# A nanobody against a DUF1573 protein

A charged glutamate sits on a strand of the target, just beside a greasy patch of leucines and isoleucines. The target is a DUF1573 domain-containing protein from Seonamhaeicola sediminis, and the binder is a nanobody. All structures and binding effects here are model predictions, not experimental findings.

Target sequence: MRLKILNKIGFFLLILIGCNSDYPEISFSQKIIDIGEIKRDTIIDVSFKFKNIGKEILIIKRITTDCHCTVPKDYVKRIEPNRKGEIKISYHSRGYGYFEQLISVFSNSQKNEELLILKGTVIREN

Starting nanobody: QVQLQESGGGLVQAGGSLRLSCAASGNISSINSMGWYRQAPGKEREFVAAISRFGTTLYADSVKGRFTISRDNAKNTVYLQMNSLKPEDTAVYYCASVNGRYWGQGTQVTVSS

Modelled complex:
Amino acid sequence: MRLKILNKIGFFLLILIGCNSDYPEISFSQKIIDIGEIKRDTIIDVSFKFKNIGKEILIIKRITTDCHCTVPKDYVKRIEPNRKGEIKISYHSRGYGYFEQLISVFSNSQKNEELLILKGTVIREN
Amino acid sequence: QVQLQESGGGLVQAGGSLRLSCAASGNISSINSMGWYRQAPGKEREFVAAISRFGTTLYADSVKGRFTISRDNAKNTVYLQMNSLKPEDTAVYYCASVNGRYWGQGTQVTVSS
Repeated sequence: MRLKILNKIGFFLLILIGCNSDYPEISFSQKIIDIGEIKRDTIIDVSFKFKNIGKEILIIKRITTDCHCTVPKDYVKRIEPNRKGEIKISYHSRGYGYFEQLISVFSNSQKNEELLILKGTVIREN
Repeated sequence: QVQLQESGGGLVQAGGSLRLSCAASGNISSINSMGWYRQAPGKEREFVAAISRFGTTLYADSVKGRFTISRDNAKNTVYLQMNSLKPEDTAVYYCASVNGRYWGQGTQVTVSS
């Protein structure tokens, strides 16, 4: 309801807003996490923390990744307004060198898709 | 199977602007998301910006508000508009698929003070 009130005609003056309906709104504290240098064949768990800053229940519909090395773990799918949540990712290092793994988080937020990046470097131990 | 070709690099004065292009060819249906990365002399390669096939964007904090990534799906081309350039933006800029499978050869961007 609050978002609908904010969409009244007066908003033309702000130029800022096209929020025409009530939506949950997902706000990540960090969208890019650098886990630094790790050894090969290591499993690292990483959390992308967020808050539902909207007024409706946030539903995480789907999490996709481009690699079997990067696996979403347990996560709460329904987050009430003003509550926090997290997207846990398990990364299994396989190759050597710099890596980046893209994670797409789909939800009922207005934006639908949020992009997250997990990055680091797999090093050789001498 | 996929070739990525960057263009648009060069020398520019601080405060100036430059637009990079990345044309993709070959079996481009295997590419979901594209990104720009950069590597300055003596530093590790770092993420600059990414765009999903749906147009969702993500930026490194160091370039947010100054750089804009976009794509033209009809031309299979991704762009990086770089405004308010600083000497610390000097690097070789690489276009890549975000999964790291395909990389361009890189294009030099040099920002003089």

Numbering runs sequentially along each chain, without an antibody scheme. Every swap is in the binder, and each variant is compared with the parent sequence, the best design up to that point.

## CDR2 and CDR3 at the hydrophobic patch

Q: Is the variant with alanine in place of both Leu58 and Val98 predicted to improve on the parent sequence?

A: No, it is a step backward. Leu58, in CDR2, rests against the target's Lys31, Ile32, Leu115 and Ile117, whereas alanine only grazes the last two. In CDR3, Ala98 keeps valine's contact with target Leu102. Lost packing at 58 is the likelier cause, though neither swap is tested alone.

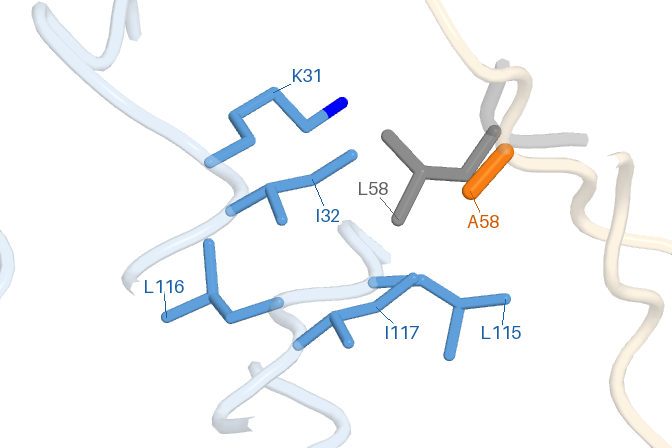
Alanine (orange) in place of Leu58 (gray), near target Lys31, Ile32, Leu115 and Ile117 (blue). Throughout, dashed lines are the polar contacts of just the one model drawn; the text goes by what most predictions agree on, which may be fewer bonds.

Q: Are arginine in place of Ser52 and isoleucine in place of Phe54 expected to increase affinity?

A: No, a large decrease is expected. In the parent's CDR2, Ser52 hydrogen-bonds to target Glu113 and touches Leu115, while Phe54 leans on target Phe106. The variant cannot be placed reliably, so its contacts offer no explanation.

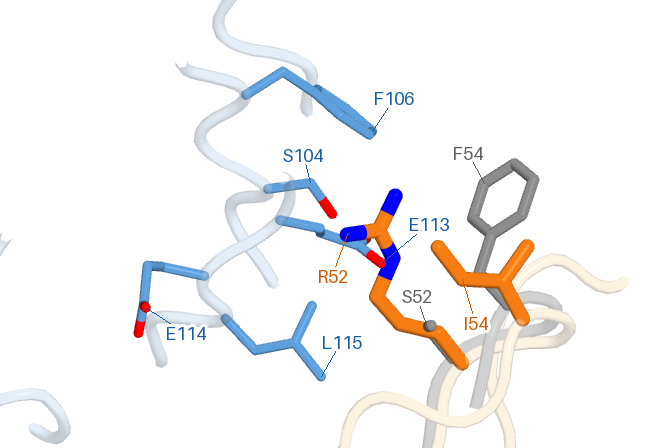
Arginine in place of Ser52 and isoleucine in place of Phe54, laid onto the parent's pose near target Phe106, Glu113 and Leu115.

Q: Is the predicted effect of histidine in place of Tyr59 enhancing, neutral or detrimental?

A: Neutral, so the parent stays. Either ring merely brushes target Ile32, which suggests little is at stake here.

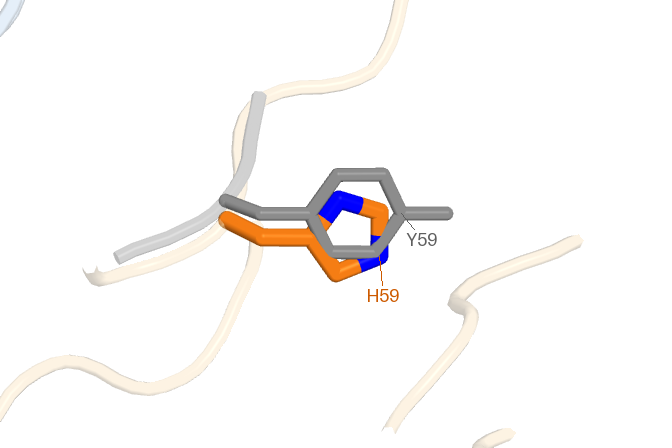
Histidine in place of Tyr59, with no target residue close enough to draw.

Q: Is predicted binding lost with isoleucine in place of Phe54 and glutamate in place of Leu58?

A: Yes, it declines sharply, and the binder's position becomes uncertain. The pair removes the ring beside target Phe106 and puts a charge where leucine covered Ile32, Leu115 and Ile117. Burying a charge is generally costly, but either swap could be responsible.

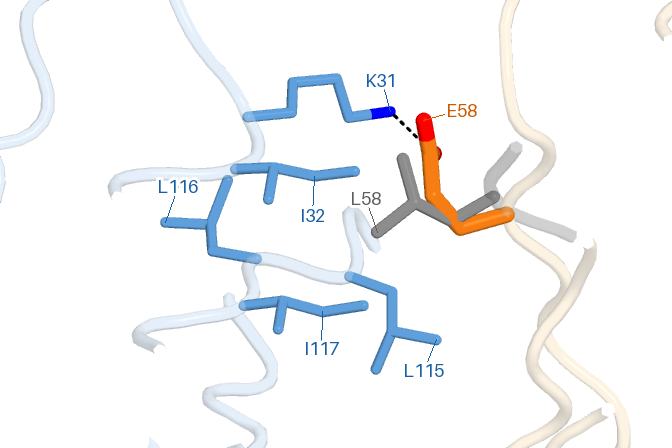
Glutamate in place of Leu58, near target Lys31, Ile32, Leu115 and Ile117.

## The CDR2 loop around target Glu113

Q: Are glycine in place of Ser52 and histidine in place of Thr56 predicted to be an improvement?

A: No, they are a long step backward, with no dependable binding geometry. Both original hydroxyls hydrogen-bond to target Glu113, and both residues touch Leu115. Removing the two hydroxyls together may matter, as may histidine's bulk.

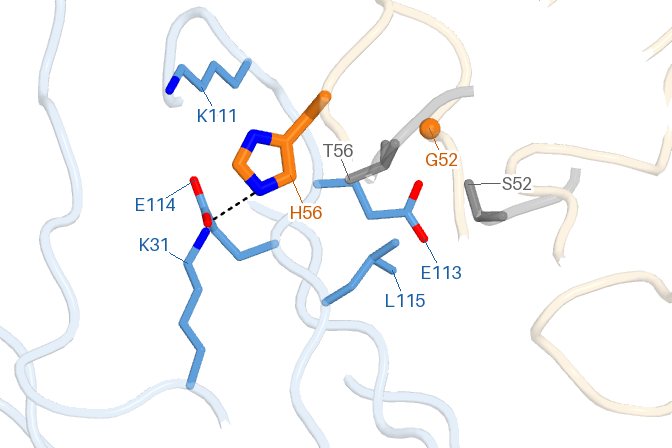
Histidine in place of Thr56 and glycine in place of Ser52, near target Glu113 and Leu115.

Q: Is tyrosine in place of Phe54 expected to increase affinity?

A: No, little change is expected. Tyrosine keeps the ring against target Phe106 and also touches Glu113, without enough benefit to be carried forward.

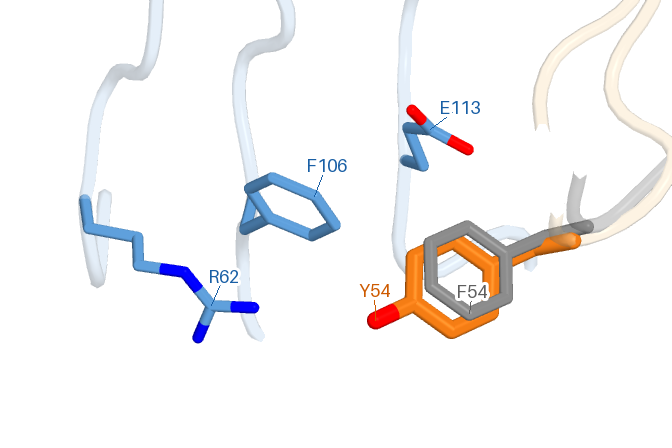
Tyrosine in place of Phe54, near target Arg62, Phe106 and Glu113.

Q: How does leucine in place of Thr57 classify in its predicted effect: enhancing, neutral or detrimental?

A: Detrimental. Thr57 hardly reaches target Leu115, yet the variant has no reliable placement. The contacts do not explain this; an effect on the loop's shape is one possibility.

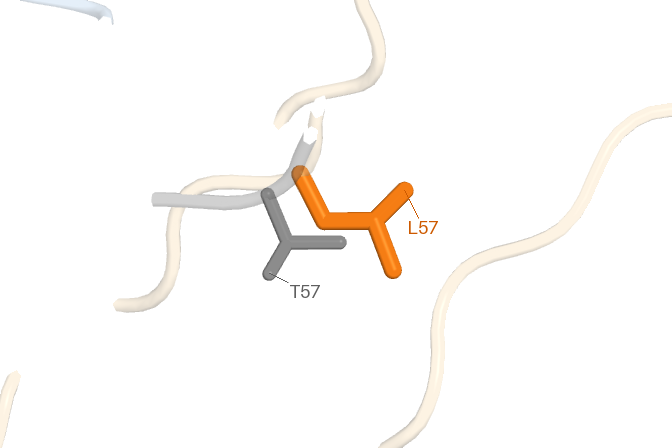
Leucine in place of Thr57, with no target residue close enough to draw.

Q: Is predicted binding lost with lysine in place of Phe54?

A: Yes, it falls steeply, and the model cannot settle on a complex. A flexible, charged chain is presumably a poor substitute for the packing against target Phe106 in this parent.

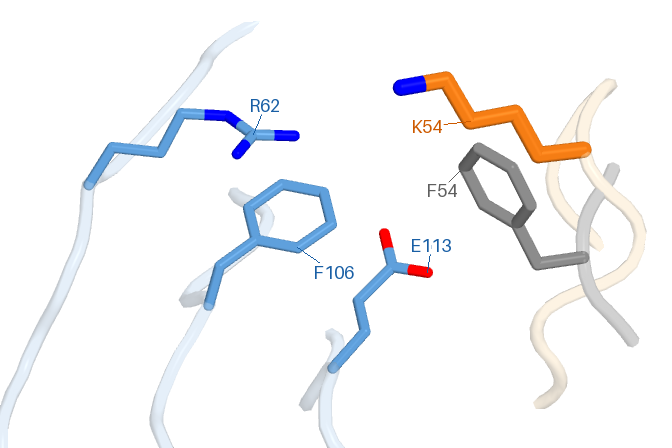
Lysine in place of Phe54, near target Arg62, Phe106 and Glu113.

Q: Are glycine in place of Ser52 and isoleucine in place of Tyr59 predicted to improve on the parent sequence?

A: No, the variant is far worse, and its pose is uncertain. Glycine cannot make serine's side-chain bond to target Glu113, while Tyr59 has little contact to lose. Both poor results with Gly52 cast suspicion on it, though it is never tested alone.

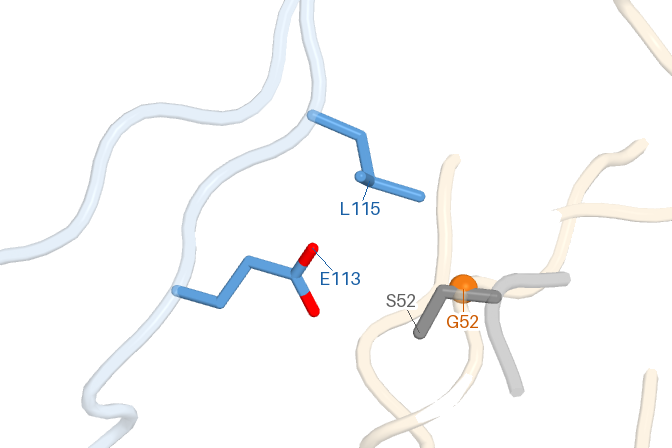
Glycine in place of Ser52, near target Glu113 and Leu115.

Q: Are threonine in place of Ser52 and asparagine in place of Val98 expected to increase affinity?

A: No, a large decrease is expected, again without a trustworthy pose. Threonine keeps a hydroxyl but adds a branch near target Glu113 and Leu115, and asparagine brings a polar group to Leu102. Either could be at fault.

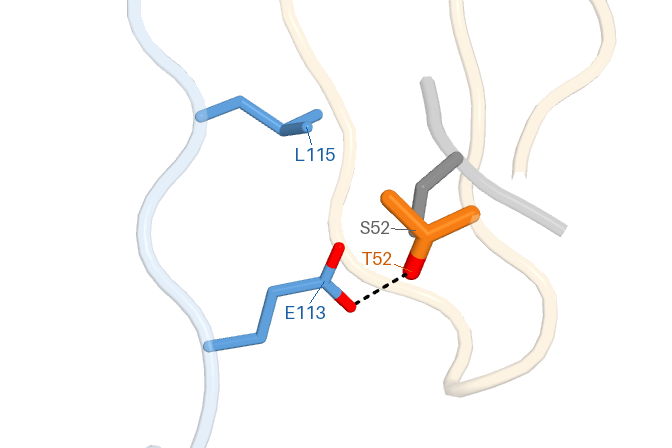
Threonine in place of Ser52, near target Glu113 and Leu115.

## The Leu115 strand and its neighbors

Q: Is isoleucine in place of Leu58 predicted to be enhancing, neutral or detrimental?

A: Enhancing, and this variant becomes the parent sequence. Isoleucine keeps the target's Ile32, Leu115 and Ile117, leaves Lys31 and reaches Leu116. Elsewhere, binder Asn32 gains a hydrogen bond to target Asp66, and binder Tyr37 meets target Tyr98. Branching closer to the backbone may seat the binder better on this strand.

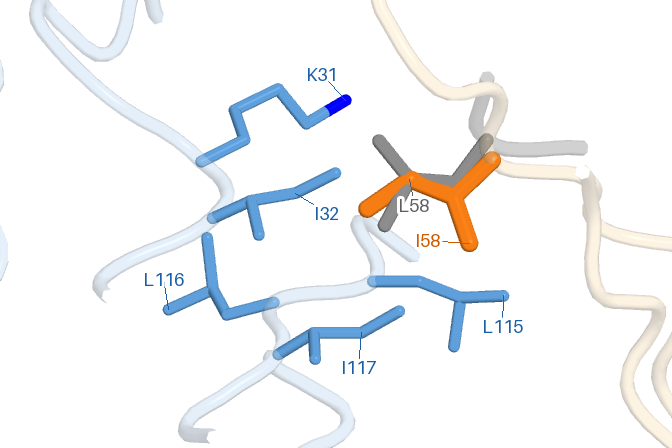
Isoleucine in place of Leu58, near target Ile32, Leu115, Leu116 and Ile117.

Q: Is predicted binding lost with histidine in place of Phe54 and asparagine in place of Thr56?

A: Yes, it declines greatly, leaving no credible pose. More polar groups replace the ring on target Phe106 and the threonine against Glu113 and Leu115. Poorer packing is plausible, but the two effects cannot be separated.

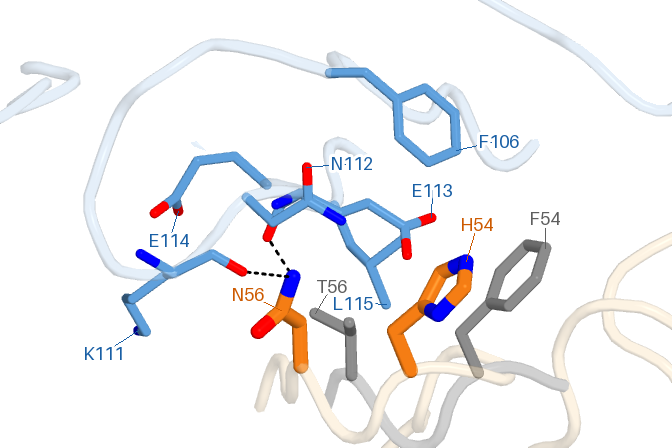
Asparagine in place of Thr56 and histidine in place of Phe54, near target Phe106, Glu113 and Leu115.

Q: Is alanine in place of Thr56 predicted to be an improvement?

A: Yes, and it is carried forward. Alanine gives up the hydrogen bond to target Glu113 but still nestles against that residue and Leu115. Binder Tyr37 also loses its contact with target Tyr98. A small side chain seems to suit position 56, and the hydroxyl appears dispensable.

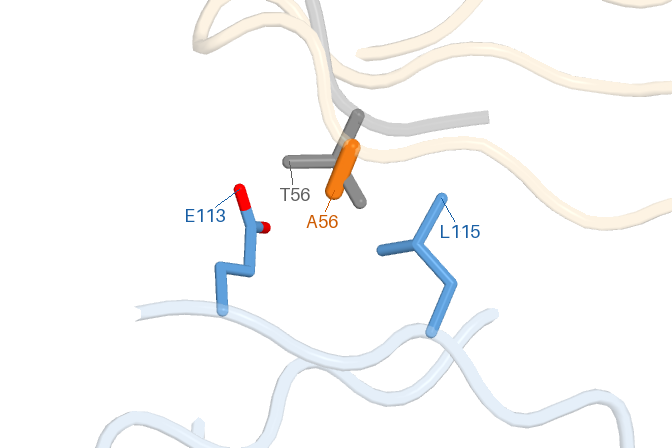
Alanine in place of Thr56, near target Glu113 and Leu115.

Q: Is valine in place of Ile58 expected to increase affinity?

A: No, a decrease is expected. In this parent, Ile58 touches target Lys31 again, along with Ile32, Leu115, Leu116 and Ile117. Valine, one carbon shorter, loses Lys31 and Leu116, suggesting that reach matters as well as branching.

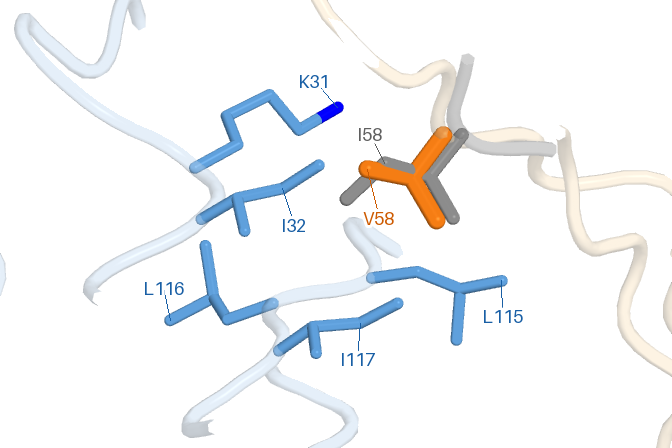
Valine in place of Ile58, near target Lys31, Ile32, Leu115, Leu116 and Ile117.

## The site from Asp66 to Ile117

Q: Is the predicted effect of arginine in place of Ser33 enhancing, neutral or detrimental?

A: Neutral, and the swap is not kept. Ser33, in CDR1, scarcely meets target Leu102. Arginine lies against it, forms a salt bridge with target Asp66, and hydrogen-bonds to Ser104 and to Thr64, including its backbone. The cost of immobilizing arginine and stripping away its water may cancel these gains.

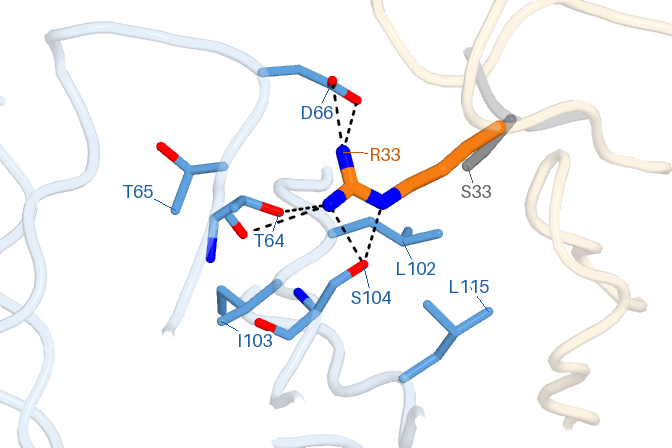
Arginine in place of Ser33, near target Thr64, Asp66, Leu102 and Ser104.

Q: Is predicted binding lost with leucine in place of Ile58?

A: Yes, it declines. Leucine touches the same target residues as isoleucine, so the contacts alone do not explain the result. Isoleucine now wins in two backgrounds, which points to a subtle preference of shape.

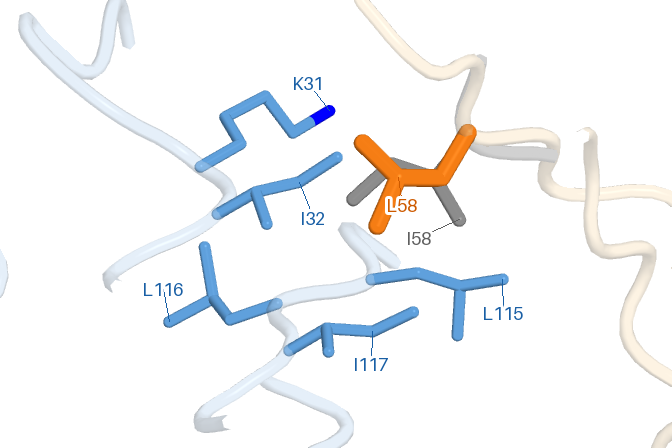
Leucine in place of Ile58, near target Lys31, Ile32, Leu115, Leu116 and Ile117.

Q: Are arginine in place of Ser52 and serine in place of Phe54 predicted to improve on the parent sequence?

A: Yes, and both enter the parent sequence. Where Ser52 bonded to target Glu113 and touched Leu115, arginine forms salt bridges with both Asp66 and Glu113, hydrogen-bonds to Ser104 and lies along Leu102 and Leu115. Ser54 trades the ring's packing on target Phe106 and Glu113 for a hydrogen bond to Glu113.

Arg52 fared badly alongside Ile54 in an earlier parent, so context evidently matters. Serine may leave room for arginine, but neither swap can claim the gain alone.

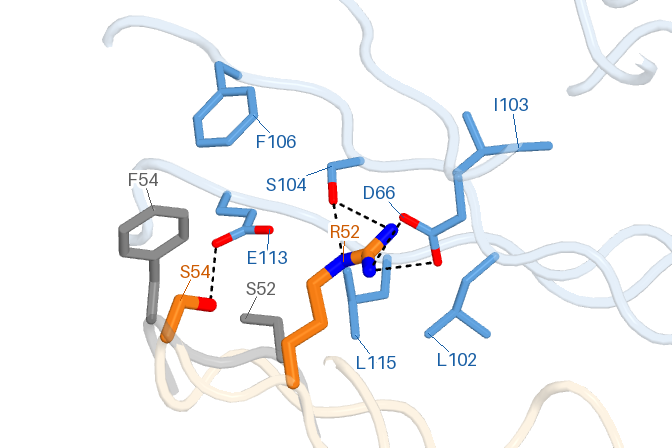
Arginine in place of Ser52 and serine in place of Phe54, near target Asp66, Ser104, Phe106 and Glu113.

Q: Is proline in place of Arg52 expected to increase affinity?

A: No, a decrease is expected. Proline keeps the packing on target Leu102 and Leu115 but loses both salt bridges and the bond to Ser104. Arginine's charged tip therefore seems to contribute, although proline may also constrain the loop.

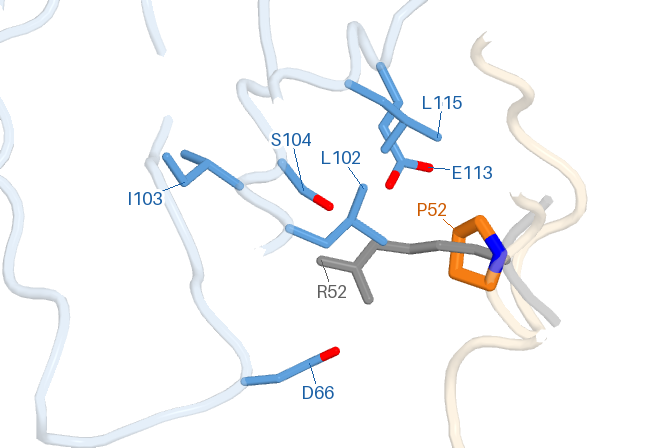
Proline in place of Arg52, near target Asp66, Leu102, Ser104, Glu113 and Leu115.

Q: Is leucine in place of Tyr59 predicted to be enhancing, neutral or detrimental?

A: Neutral, so tyrosine stays. Like tyrosine and histidine, leucine only skims target Ile32.

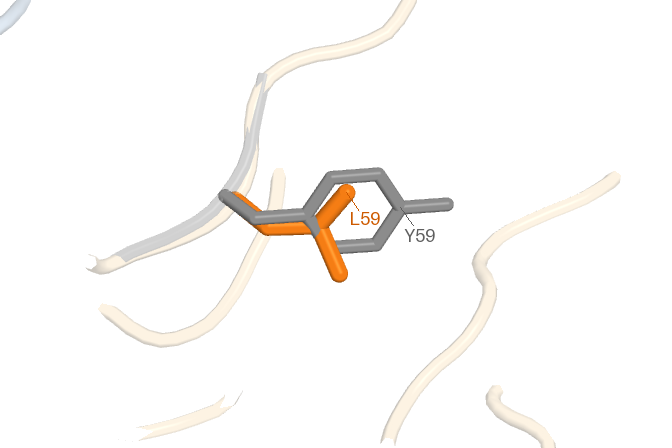
Leucine in place of Tyr59, with no target residue close enough to draw.

## What the target wants from a binder

The best design carries Arg52, Ser54, Ala56 and Ile58. It is predicted to bind far better than the starting nanobody, with a confidently modelled interface.

Final nanobody: QVQLQESGGGLVQAGGSLRLSCAASGNISSINSMGWYRQAPGKEREFVAAIRRSGATIYADSVKGRFTISRDNAKNTVYLQMNSLKPEDTAVYYCASVNGRYWGQGTQVTVSS

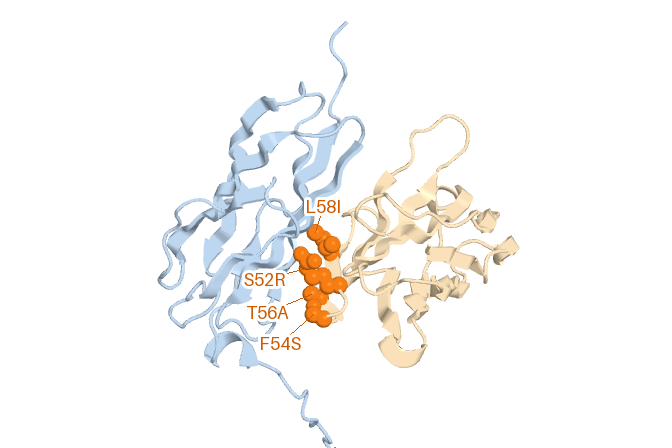
The final complex, with the target pale blue, the binder pale orange and the changed side chains as orange spheres.

The predictions favor an interface built mainly on CDR2. At binder position 58, they favor isoleucine across the target's Ile32, Leu115, Leu116 and Ile117. At 56, they favor a small alanine against Glu113 and Leu115. At 52, they favor arginine spanning target Asp66 and Glu113, paired with serine at 54. With serine at 52 instead, phenylalanine and tyrosine serve about equally at 54.

Three unchanged binder residues complete the modelled interface. Framework Tyr37 hydrogen-bonds to target Glu100, framework Phe47 covers Ile32 and Ile117, and Val98 meets Leu102. Extra polar contacts from position 33 bring no predicted gain, and position 59 tolerates histidine or leucine.

The predictions argue against shortening Ile58, against proline in place of Arg52, and against leucine at 57 or lysine at 54 in the starting loop. On the weaker evidence of paired swaps, they also disfavor glycine or threonine at 52, isoleucine or histidine at 54, histidine or asparagine at 56, glutamate at 58 and asparagine at 98.